# Fitting an antibody Fv to a DUF4325 domain-containing protein

The surface covered by this Fv consisted of a loop bearing glutamine, leucine and arginine side chains, together with neighbouring helices rich in charged residues. It belongs to a DUF4325 domain-containing protein from the Patescibacteria group. All structures and binding effects described here were inferred by computation, and none was observed experimentally.

Target sequence: MNLELKKFGTMLISRPAGREAWLAARAYTLPQSLRGQIVVDFSGVAVLAPSWADEFLTKLVEKYGKEAVSFAHTENPSVLATLKTLRLT

Starting Fv: VH: EVQLVQSGAEVKKPGESLKISCKGSGYTSTNIYIGWVRQMPGKGLEWMGYIDINKGSTRYSEKFKVQVTISADKSISTAYLQWSSLKASDTAMYYCARDDDDDDSSDALDVWGQGTLVTVSS VL: DIVMTQTPLSLSVTPGQPASISCRSSQSLDEDDAIIELHWYLQKPGQSPQLLIYEVSNRASGVPDRFSGSGSGTDFTLKISRVEAEDVGVYYCMQGDKAPPTFGQGTKVEIK

Backbone model:
Amino acid sequence: MNLELKKFGTMLISRPAGREAWLAARAYTLPQSLRGQIVVDFSGVAVLAPSWADEFLTKLVEKYGKEAVSFAHTENPSVLATLKTLRLT
Amino acid sequence: EVQLVQSGAEVKKPGESLKISCKGSGYTSTNIYIGWVRQMPGKGLEWMGYIDINKGSTRYSEKFKVQVTISADKSISTAYLQWSSLKASDTAMYYCARDDDDDDSSDALDVWGQGTLVTVSS
Amino acid sequence: DIVMTQTPLSLSVTPGQPASISCRSSQSLDEDDAIIELHWYLQKPGQSPQLLIYEVSNRASGVPDRFSGSGSGTDFTLKISRVEAEDVGVYYCMQGDKAPPTFGQGTKVEIK
Repeated sequence: MNLELKKFGTMLISRPAGREAWLAARAYTLPQSLRGQIVVDFSGVAVLAPSWADEFLTKLVEKYGKEAVSFAHTENPSVLATLKTLRLT
Repeated sequence: EVQLVQSGAEVKKPGESLKISCKGSGYTSTNIYIGWVRQMPGKGLEWMGYIDINKGSTRYSEKFKVQVTISADKSISTAYLQWSSLKASDTAMYYCARDDDDDDSSDALDVWGQGTLVTVSS
Repeated sequence: DIVMTQTPLSLSVTPGQPASISCRSSQSLDEDDAIIELHWYLQKPGQSPQLLIYEVSNRASGVPDRFSGSGSGTDFTLKISRVEAEDVGVYYCMQGDKAPPTFGQGTKVEIK
């Protein structure tokens, strides 16, 4: 599946907002099954902070496993830095 | 009704290759996932990995990722578990199992093959 | 990986008496989920495992109503209200909530 992070906003910076985005994605978007692939799409994201990503991306990888999660459109410097800081690359 | 029939028991020497099979029948869905589970003598169950029969995509437990190859032949609804060089520590019962292919998205293993005993000894 | 711990590892039961098996996960299985992927299997002597209970409390097709499951968070229980001779075997819990799926170490149930 393709998971567009821009639907949670272009400024993904606070831990509380990341927690709420995670809960919303779990309730309405993400599959229950561990099978299949998830592509996280960073198109349209202006800023990604480690605290937001730790509530969302860290939990996503923890649930589905590293092999099931890939990242697309990661050229934004804040996205690259955040992914490196959390060791998600 | 869905059934999984596995290939027969194997007696091998260390260093030999082996490919065991799991043939499915009675499928009512296009999404067919077959998992492999190891049970060492006198021990519990260990999840090894799975394959999507139709797409050929695989996922492995890290413990088994470099030890075995999981593959499939879609045309005969068969999954395979393969070793390039067996070790004595590969002696175990190997089960294939299907998760429910219904839309309810449960990952429970609802159909199991009869098992294939692999014995590796000098 | 989530570690699933079963207690007891072995259980000797008088026929007709109840039995209870505990399964504890190293992480909560329902922290953010409405459905808990916690399943129970029975492996009778000389047989393949068979699905007994799925998603904590749902009996698989053909499973007698003397089997029931419950639990949440990290603590799950399988109960047999009246153990019969055909219930002998090893019981395993399994989580499918976080990759990879993992089994408990098993609980051997015997008739004394």

Numbering runs sequentially along each chain. Binder residues are marked VH or VL, and unmarked residues are the target's. Each mutant was made from and compared with the template, meaning the best design up to that point.

## The VH residues around target R35

The first mutant was VH Y33→W/VH R59→D/VL D97→Y. VH Y33 had rested against R35, VH R59 had touched A68 and hydrogen-bonded to the L34 and G36 backbone, and VL D97 had held K63 by a salt bridge and a backbone hydrogen bond. It ranked far worse and could not be placed reliably. An aspartate near E67 may have been repelled, but no substitution was tested separately.

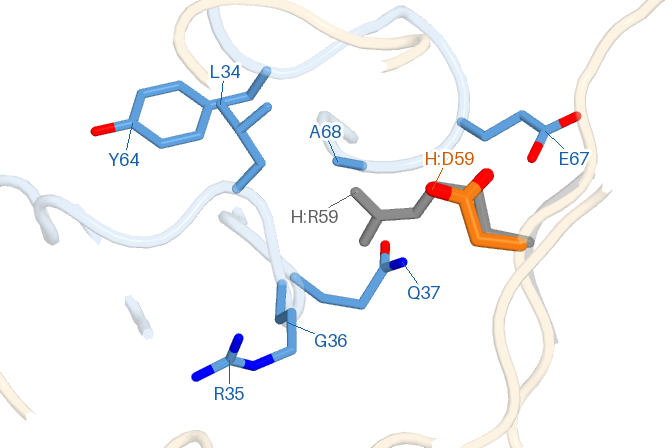
VH R59→D overlaid on the template's pose near L34, G36 and E67, with the old side chain gray, the new one orange and target residues blue. Throughout, dashed lines are the polar contacts of just the one model drawn; some don't hold up in repeat predictions, and the text doesn't count them.

VH Y50→V changed only the other tyrosine lying against R35. Binding was predicted to be much weaker, with no dependable pose. An aromatic ring offers arginine a broad face to lie on, which the short valine probably could not replace.

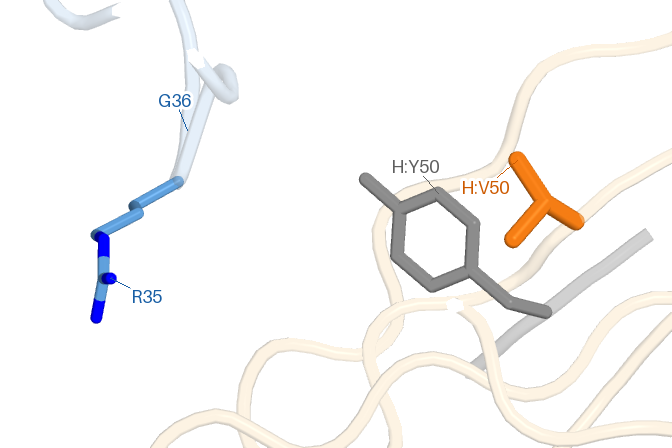
VH Y50→V beside target R35 and G36.

VH Y33→I/VH Y50→M/VL D32→E replaced both tyrosines at R35, plus an aspartate that hydrogen-bonded to W22 and touched L23. This mutant also ranked far worse. Its binding mode was uncertain, though the result fitted a need for aromatic packing around R35.

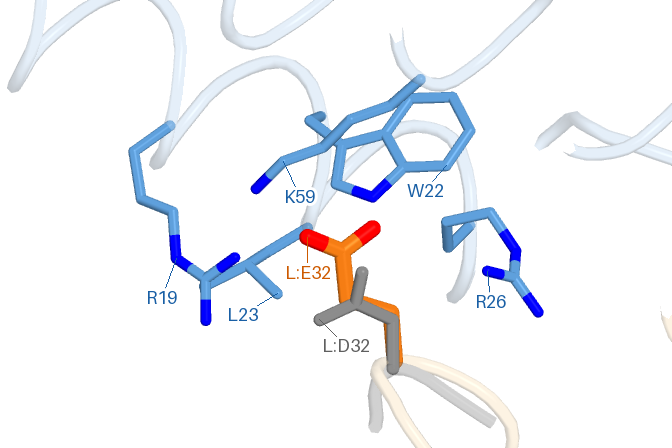
VL D32→E overlaid on the template's pose near W22, L23 and R26.

In VH Y33→R/VL G96→A/VL D97→K, the original residues had packed against R35, grazed L34 and paired with K63, respectively. The mutant was predicted to bind far more weakly, and no trustworthy complex emerged. Positive charges placed beside R35 and K63 were a plausible cause.

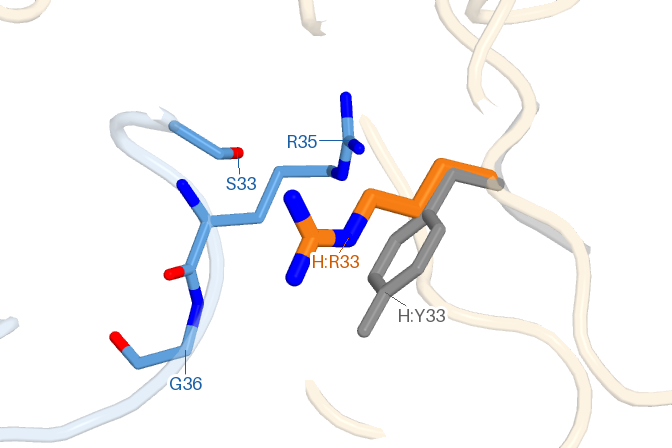
VH Y33→R overlaid on the template's pose beside S33, R35 and G36.

VH D99→V/VH D104→Q/VL E37→Y removed three acids: the first formed a salt bridge with R35, the second brushed Q32, and the third hydrogen-bonded to Q32. It ranked much worse. Without a reliable pose, the loss of negative charge could not be distinguished from poor steric fit.

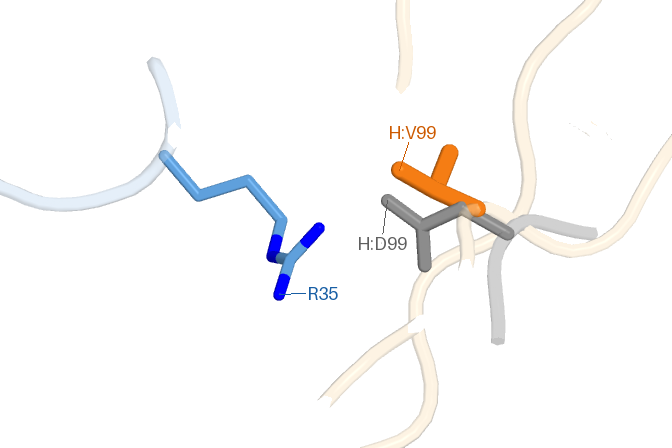
VH D99→V next to target R35.

## The contacts at target Q32 and E67

Next came VH R59→F/VH S105→Q/VL E37→T. The arginine had bonded to the L34 and G36 backbone, the serine had skimmed Q32 and S33, and the glutamate had bonded to Q32. The ranking hardly moved, and the template was retained. VH F59 lay against G65 and E67, VH Q105 made no lasting contact, VL T37 still touched Q32, and VH D99 gained a backbone hydrogen bond to R35. The new contacts may have offset the lost ones.

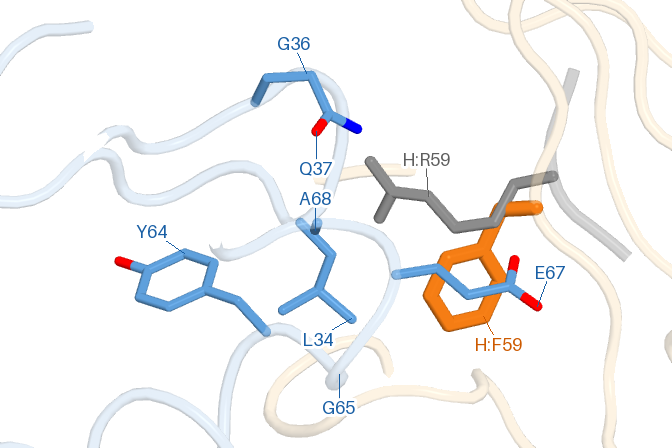
VH R59→F among target G36, G65, E67 and A68.

VH R59→Y/VH D99→Q/VL A99→M altered the same arginine, an acid paired with R35, and an alanine that touched Y64 and bonded backbone to backbone with K63. It ranked about level and was not kept. VH Y59 covered G65, E67 and A68, while VH Q99 met R35 through packing and a backbone hydrogen bond. VL M99 kept the alanine's contacts and added L34 and G65, and Q32 traded a hydrogen bond with VL E55 for one with the VL I35 backbone. In this combination, the VH D99 salt bridge appeared dispensable.

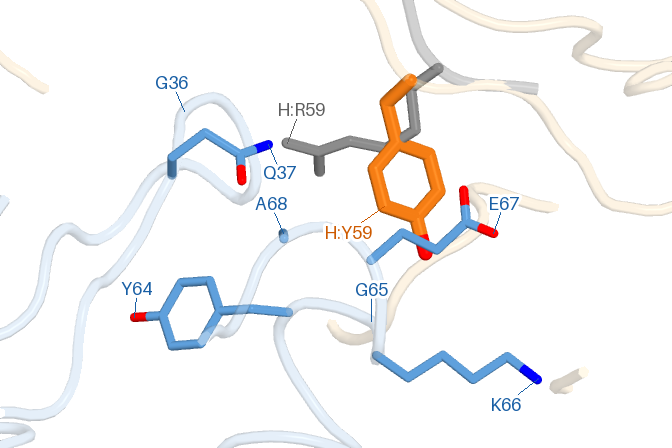
VH R59→Y beside target G65, E67 and A68.

On its own, VH S105→G removed a side chain in faint contact with Q32 and S33. Predicted binding was essentially unchanged, so the template stayed. The glycine formed a main-chain hydrogen bond with S33, perhaps at the cost of a more flexible loop.

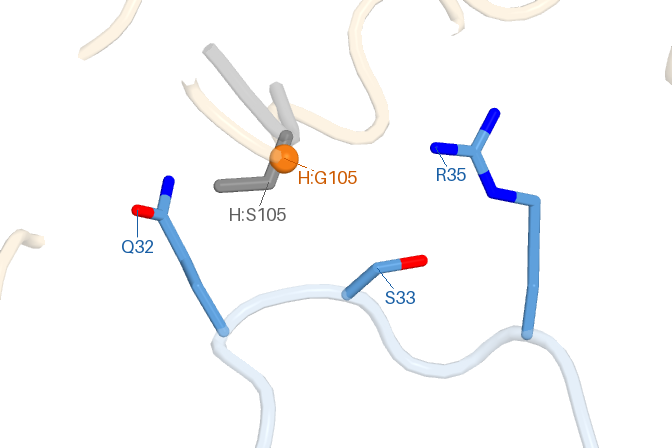
VH S105→G near target Q32, S33 and R35.

## The VL loops along the target helices

VL D32→G/VL E37→L/VL K98→R replaced the aspartate at W22 and L23, the glutamate at Q32, and a lysine that paired with E62 and leaned on K63. This one ranked about the same and was set aside. VL G32 had no stable contact, VL L37 packed against Q32, and VL E55 lost its bond to Q32. VL R98 approached the like-charged R26, which gained a salt bridge with VL D97, so gains and losses may have cancelled.

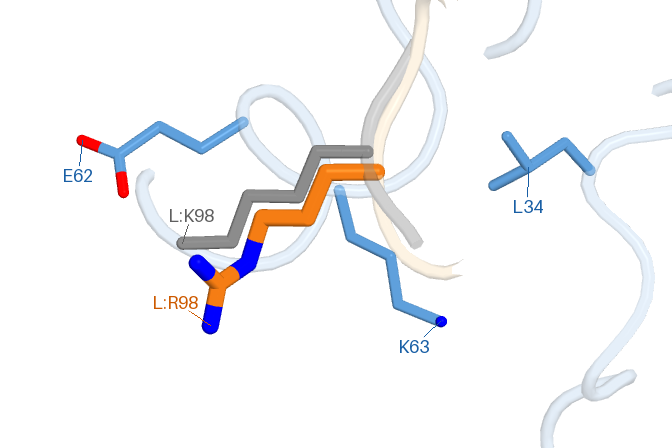
VL K98→R with target L34, E62 and K63.

VH D104→Q/VL D97→I/VL A99→F changed a marginal Q32 contact, the acid paired with K63, and the alanine against Y64. Much weaker binding was predicted, without a credible pose. Losing the acid was one possible cause, since every mutant replacing VL D97 had fared badly, though always alongside other substitutions.

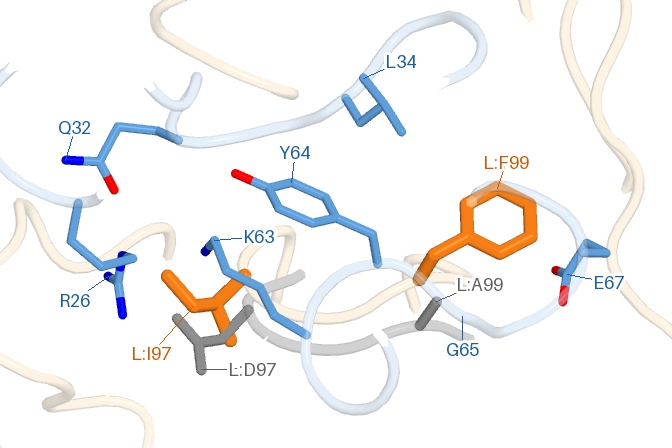
VL D97→I/VL A99→F near target R26, L34, K63 and Y64.

VL A99→L enlarged just that alanine beside K63 and Y64. It ranked far worse and gave no reliable geometry to explain why. Methionine had been tolerated here in a combination, so shape or surrounding substitutions probably mattered more than size alone.

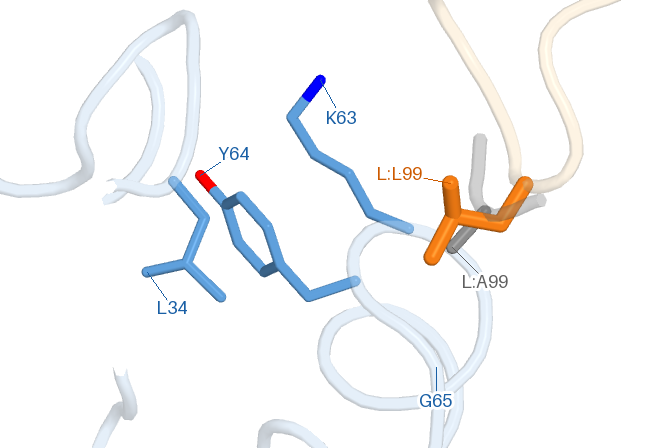
VL A99→L beside target L34, K63, Y64 and G65.

## CDR-H1 and CDR-L1

VH I32→P affected a residue with no persistent target contact. The mutant was predicted to bind more tightly and became the template. Proline made no steady contact either, so contacts did not explain the gain. It may have stiffened the loop that presents VH Y33 to R35.

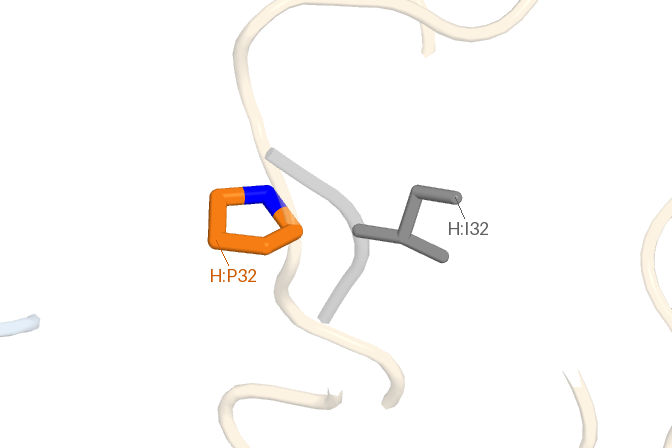
VH I32→P, with no target residue close enough to be drawn.

In this template, VH S106 made a backbone hydrogen bond to R35, VL D32 engaged R19, W22 and L23, and VL K98 paired with E62 and touched K63. Replacing them in VH S106→H/VL D32→M/VL K98→Y gave a mutant that ranked worse and was dropped. VH H106 only grazed R35, VL M32 lay against W22, K59 and K63, and VL Y98 rested on E62. VL D30 and VL E31 gained backbone bonds to R26, VL D33 took over the K63 salt bridge from VL D97, and VL E55 released Q32. The rearrangement apparently did not repay the polar contacts it cost.

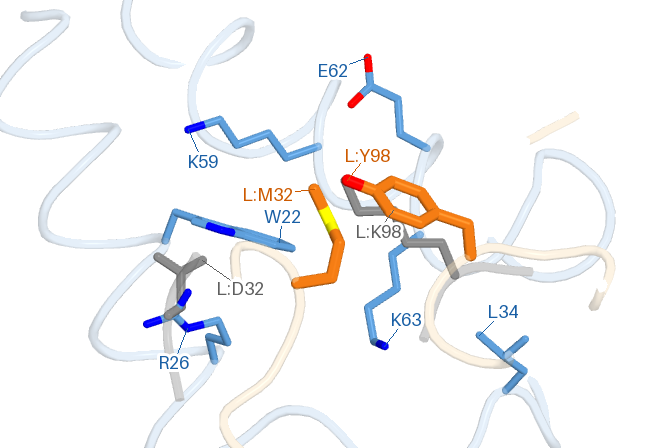
VL D32→M/VL K98→Y near W22, K59, E62 and K63, with the template overlaid on the mutant's pose.

## CDR-H2 and CDR-L3 around target L34 and Y64

VH R59→Y/VH S105→Q/VL G96→A replaced an arginine then bonded to the L34 and Y64 backbone, a serine brushing Q32 and S33, and a glycine brushing L34. It ranked better, and all three substitutions entered the template. VH Y59 hydrogen-bonded to Q37 and packed against E67 and A68, the other two stayed in marginal contact, and VL K98 lost its packing on E62. The tyrosine may have helped, but it had also appeared in a neutral mutant, so the credit remained unassigned.

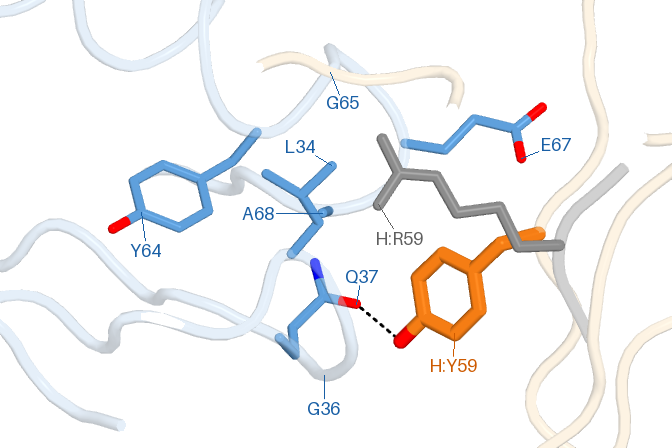
VH R59→Y with target Q37, E67 and A68.

VH Y59→R/VL D32→G/VL A99→F exchanged that tyrosine at Q37, E67 and A68, an aspartate by then only skimming L23 and R26, and the alanine at K63 and Y64. Tighter binding was predicted, and the mutant became the template. VH R59 paired with E67 and bonded to the Y64 backbone, VL G32 grazed L23, and VL F99 packed against L34 and Y64 while keeping the K63 backbone bond. VL E31 picked up W22 and R26, VL D33 moved from R26 to Y28, and VH Y50 lost a bond to the G36 backbone. Added hydrophobic packing and a resettled CDR-L1 could both have contributed, although the earlier poor result with VL F99 suggested that context mattered.

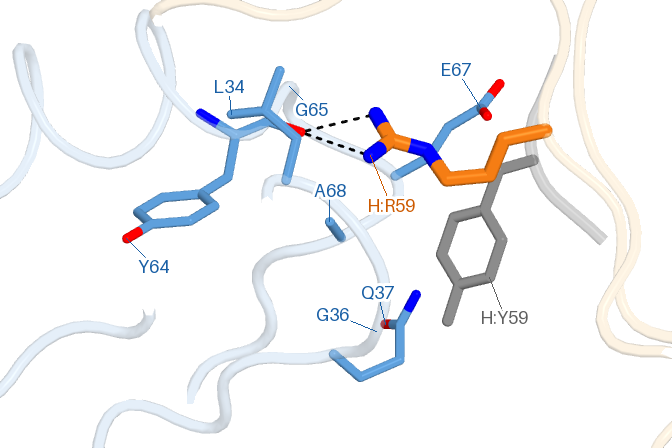
VH Y59→R with target Q37, Y64 and E67.

## The interface as a whole

That last mutant was the best overall and ranked far better than the start, from which it differed by VH I32→P/VH S105→Q/VL D32→G/VL G96→A/VL A99→F.

Final Fv: VH: EVQLVQSGAEVKKPGESLKISCKGSGYTSTNPYIGWVRQMPGKGLEWMGYIDINKGSTRYSEKFKVQVTISADKSISTAYLQWSSLKASDTAMYYCARDDDDDDQSDALDVWGQGTLVTVSS VL: DIVMTQTPLSLSVTPGQPASISCRSSQSLDEGDAIIELHWYLQKPGQSPQLLIYEVSNRASGVPDRFSGSGSGTDFTLKISRVEAEDVGVYYCMQADKFPPTFGQGTKVEIK

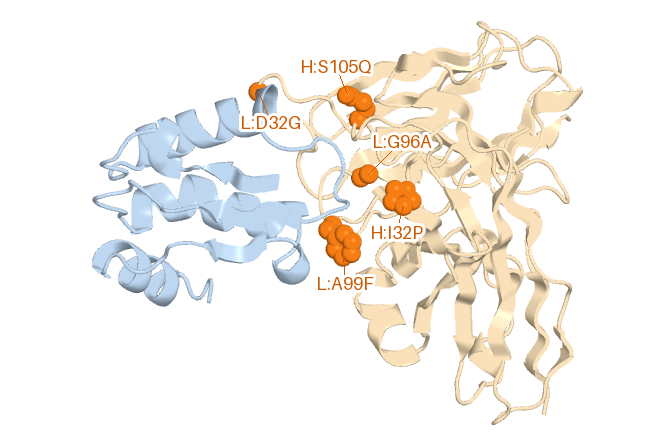
The final complex, with the target pale blue, the binder pale orange and side chains that differ from the start as orange spheres.

The predictions favored surrounding R35 with tyrosines at VH 33 and VH 50, supported by acids at VH 99 and VH 107. Of these, only VH Y50 was tested alone, and VH D107 was never varied. Along the helices they favored complementary charges: VL D97 for R26 and K63, VL K98 for E62, and VL E31 for R26 and K59. Near E67, VH 59 accepted arginine or an aromatic ring, while VL 37 at Q32 tolerated threonine or leucine in combinations.

Proline at VH 32 was the only substitution to improve the ranking by itself. Phenylalanine at VL 99 suited L34 and Y64 in the final setting, but leucine there fared badly in the starting design. The predictions also argued against stripping the aromatic rings from around R35, giving up the acid at VL 97, or placing like charges beside R35, K63 and E67.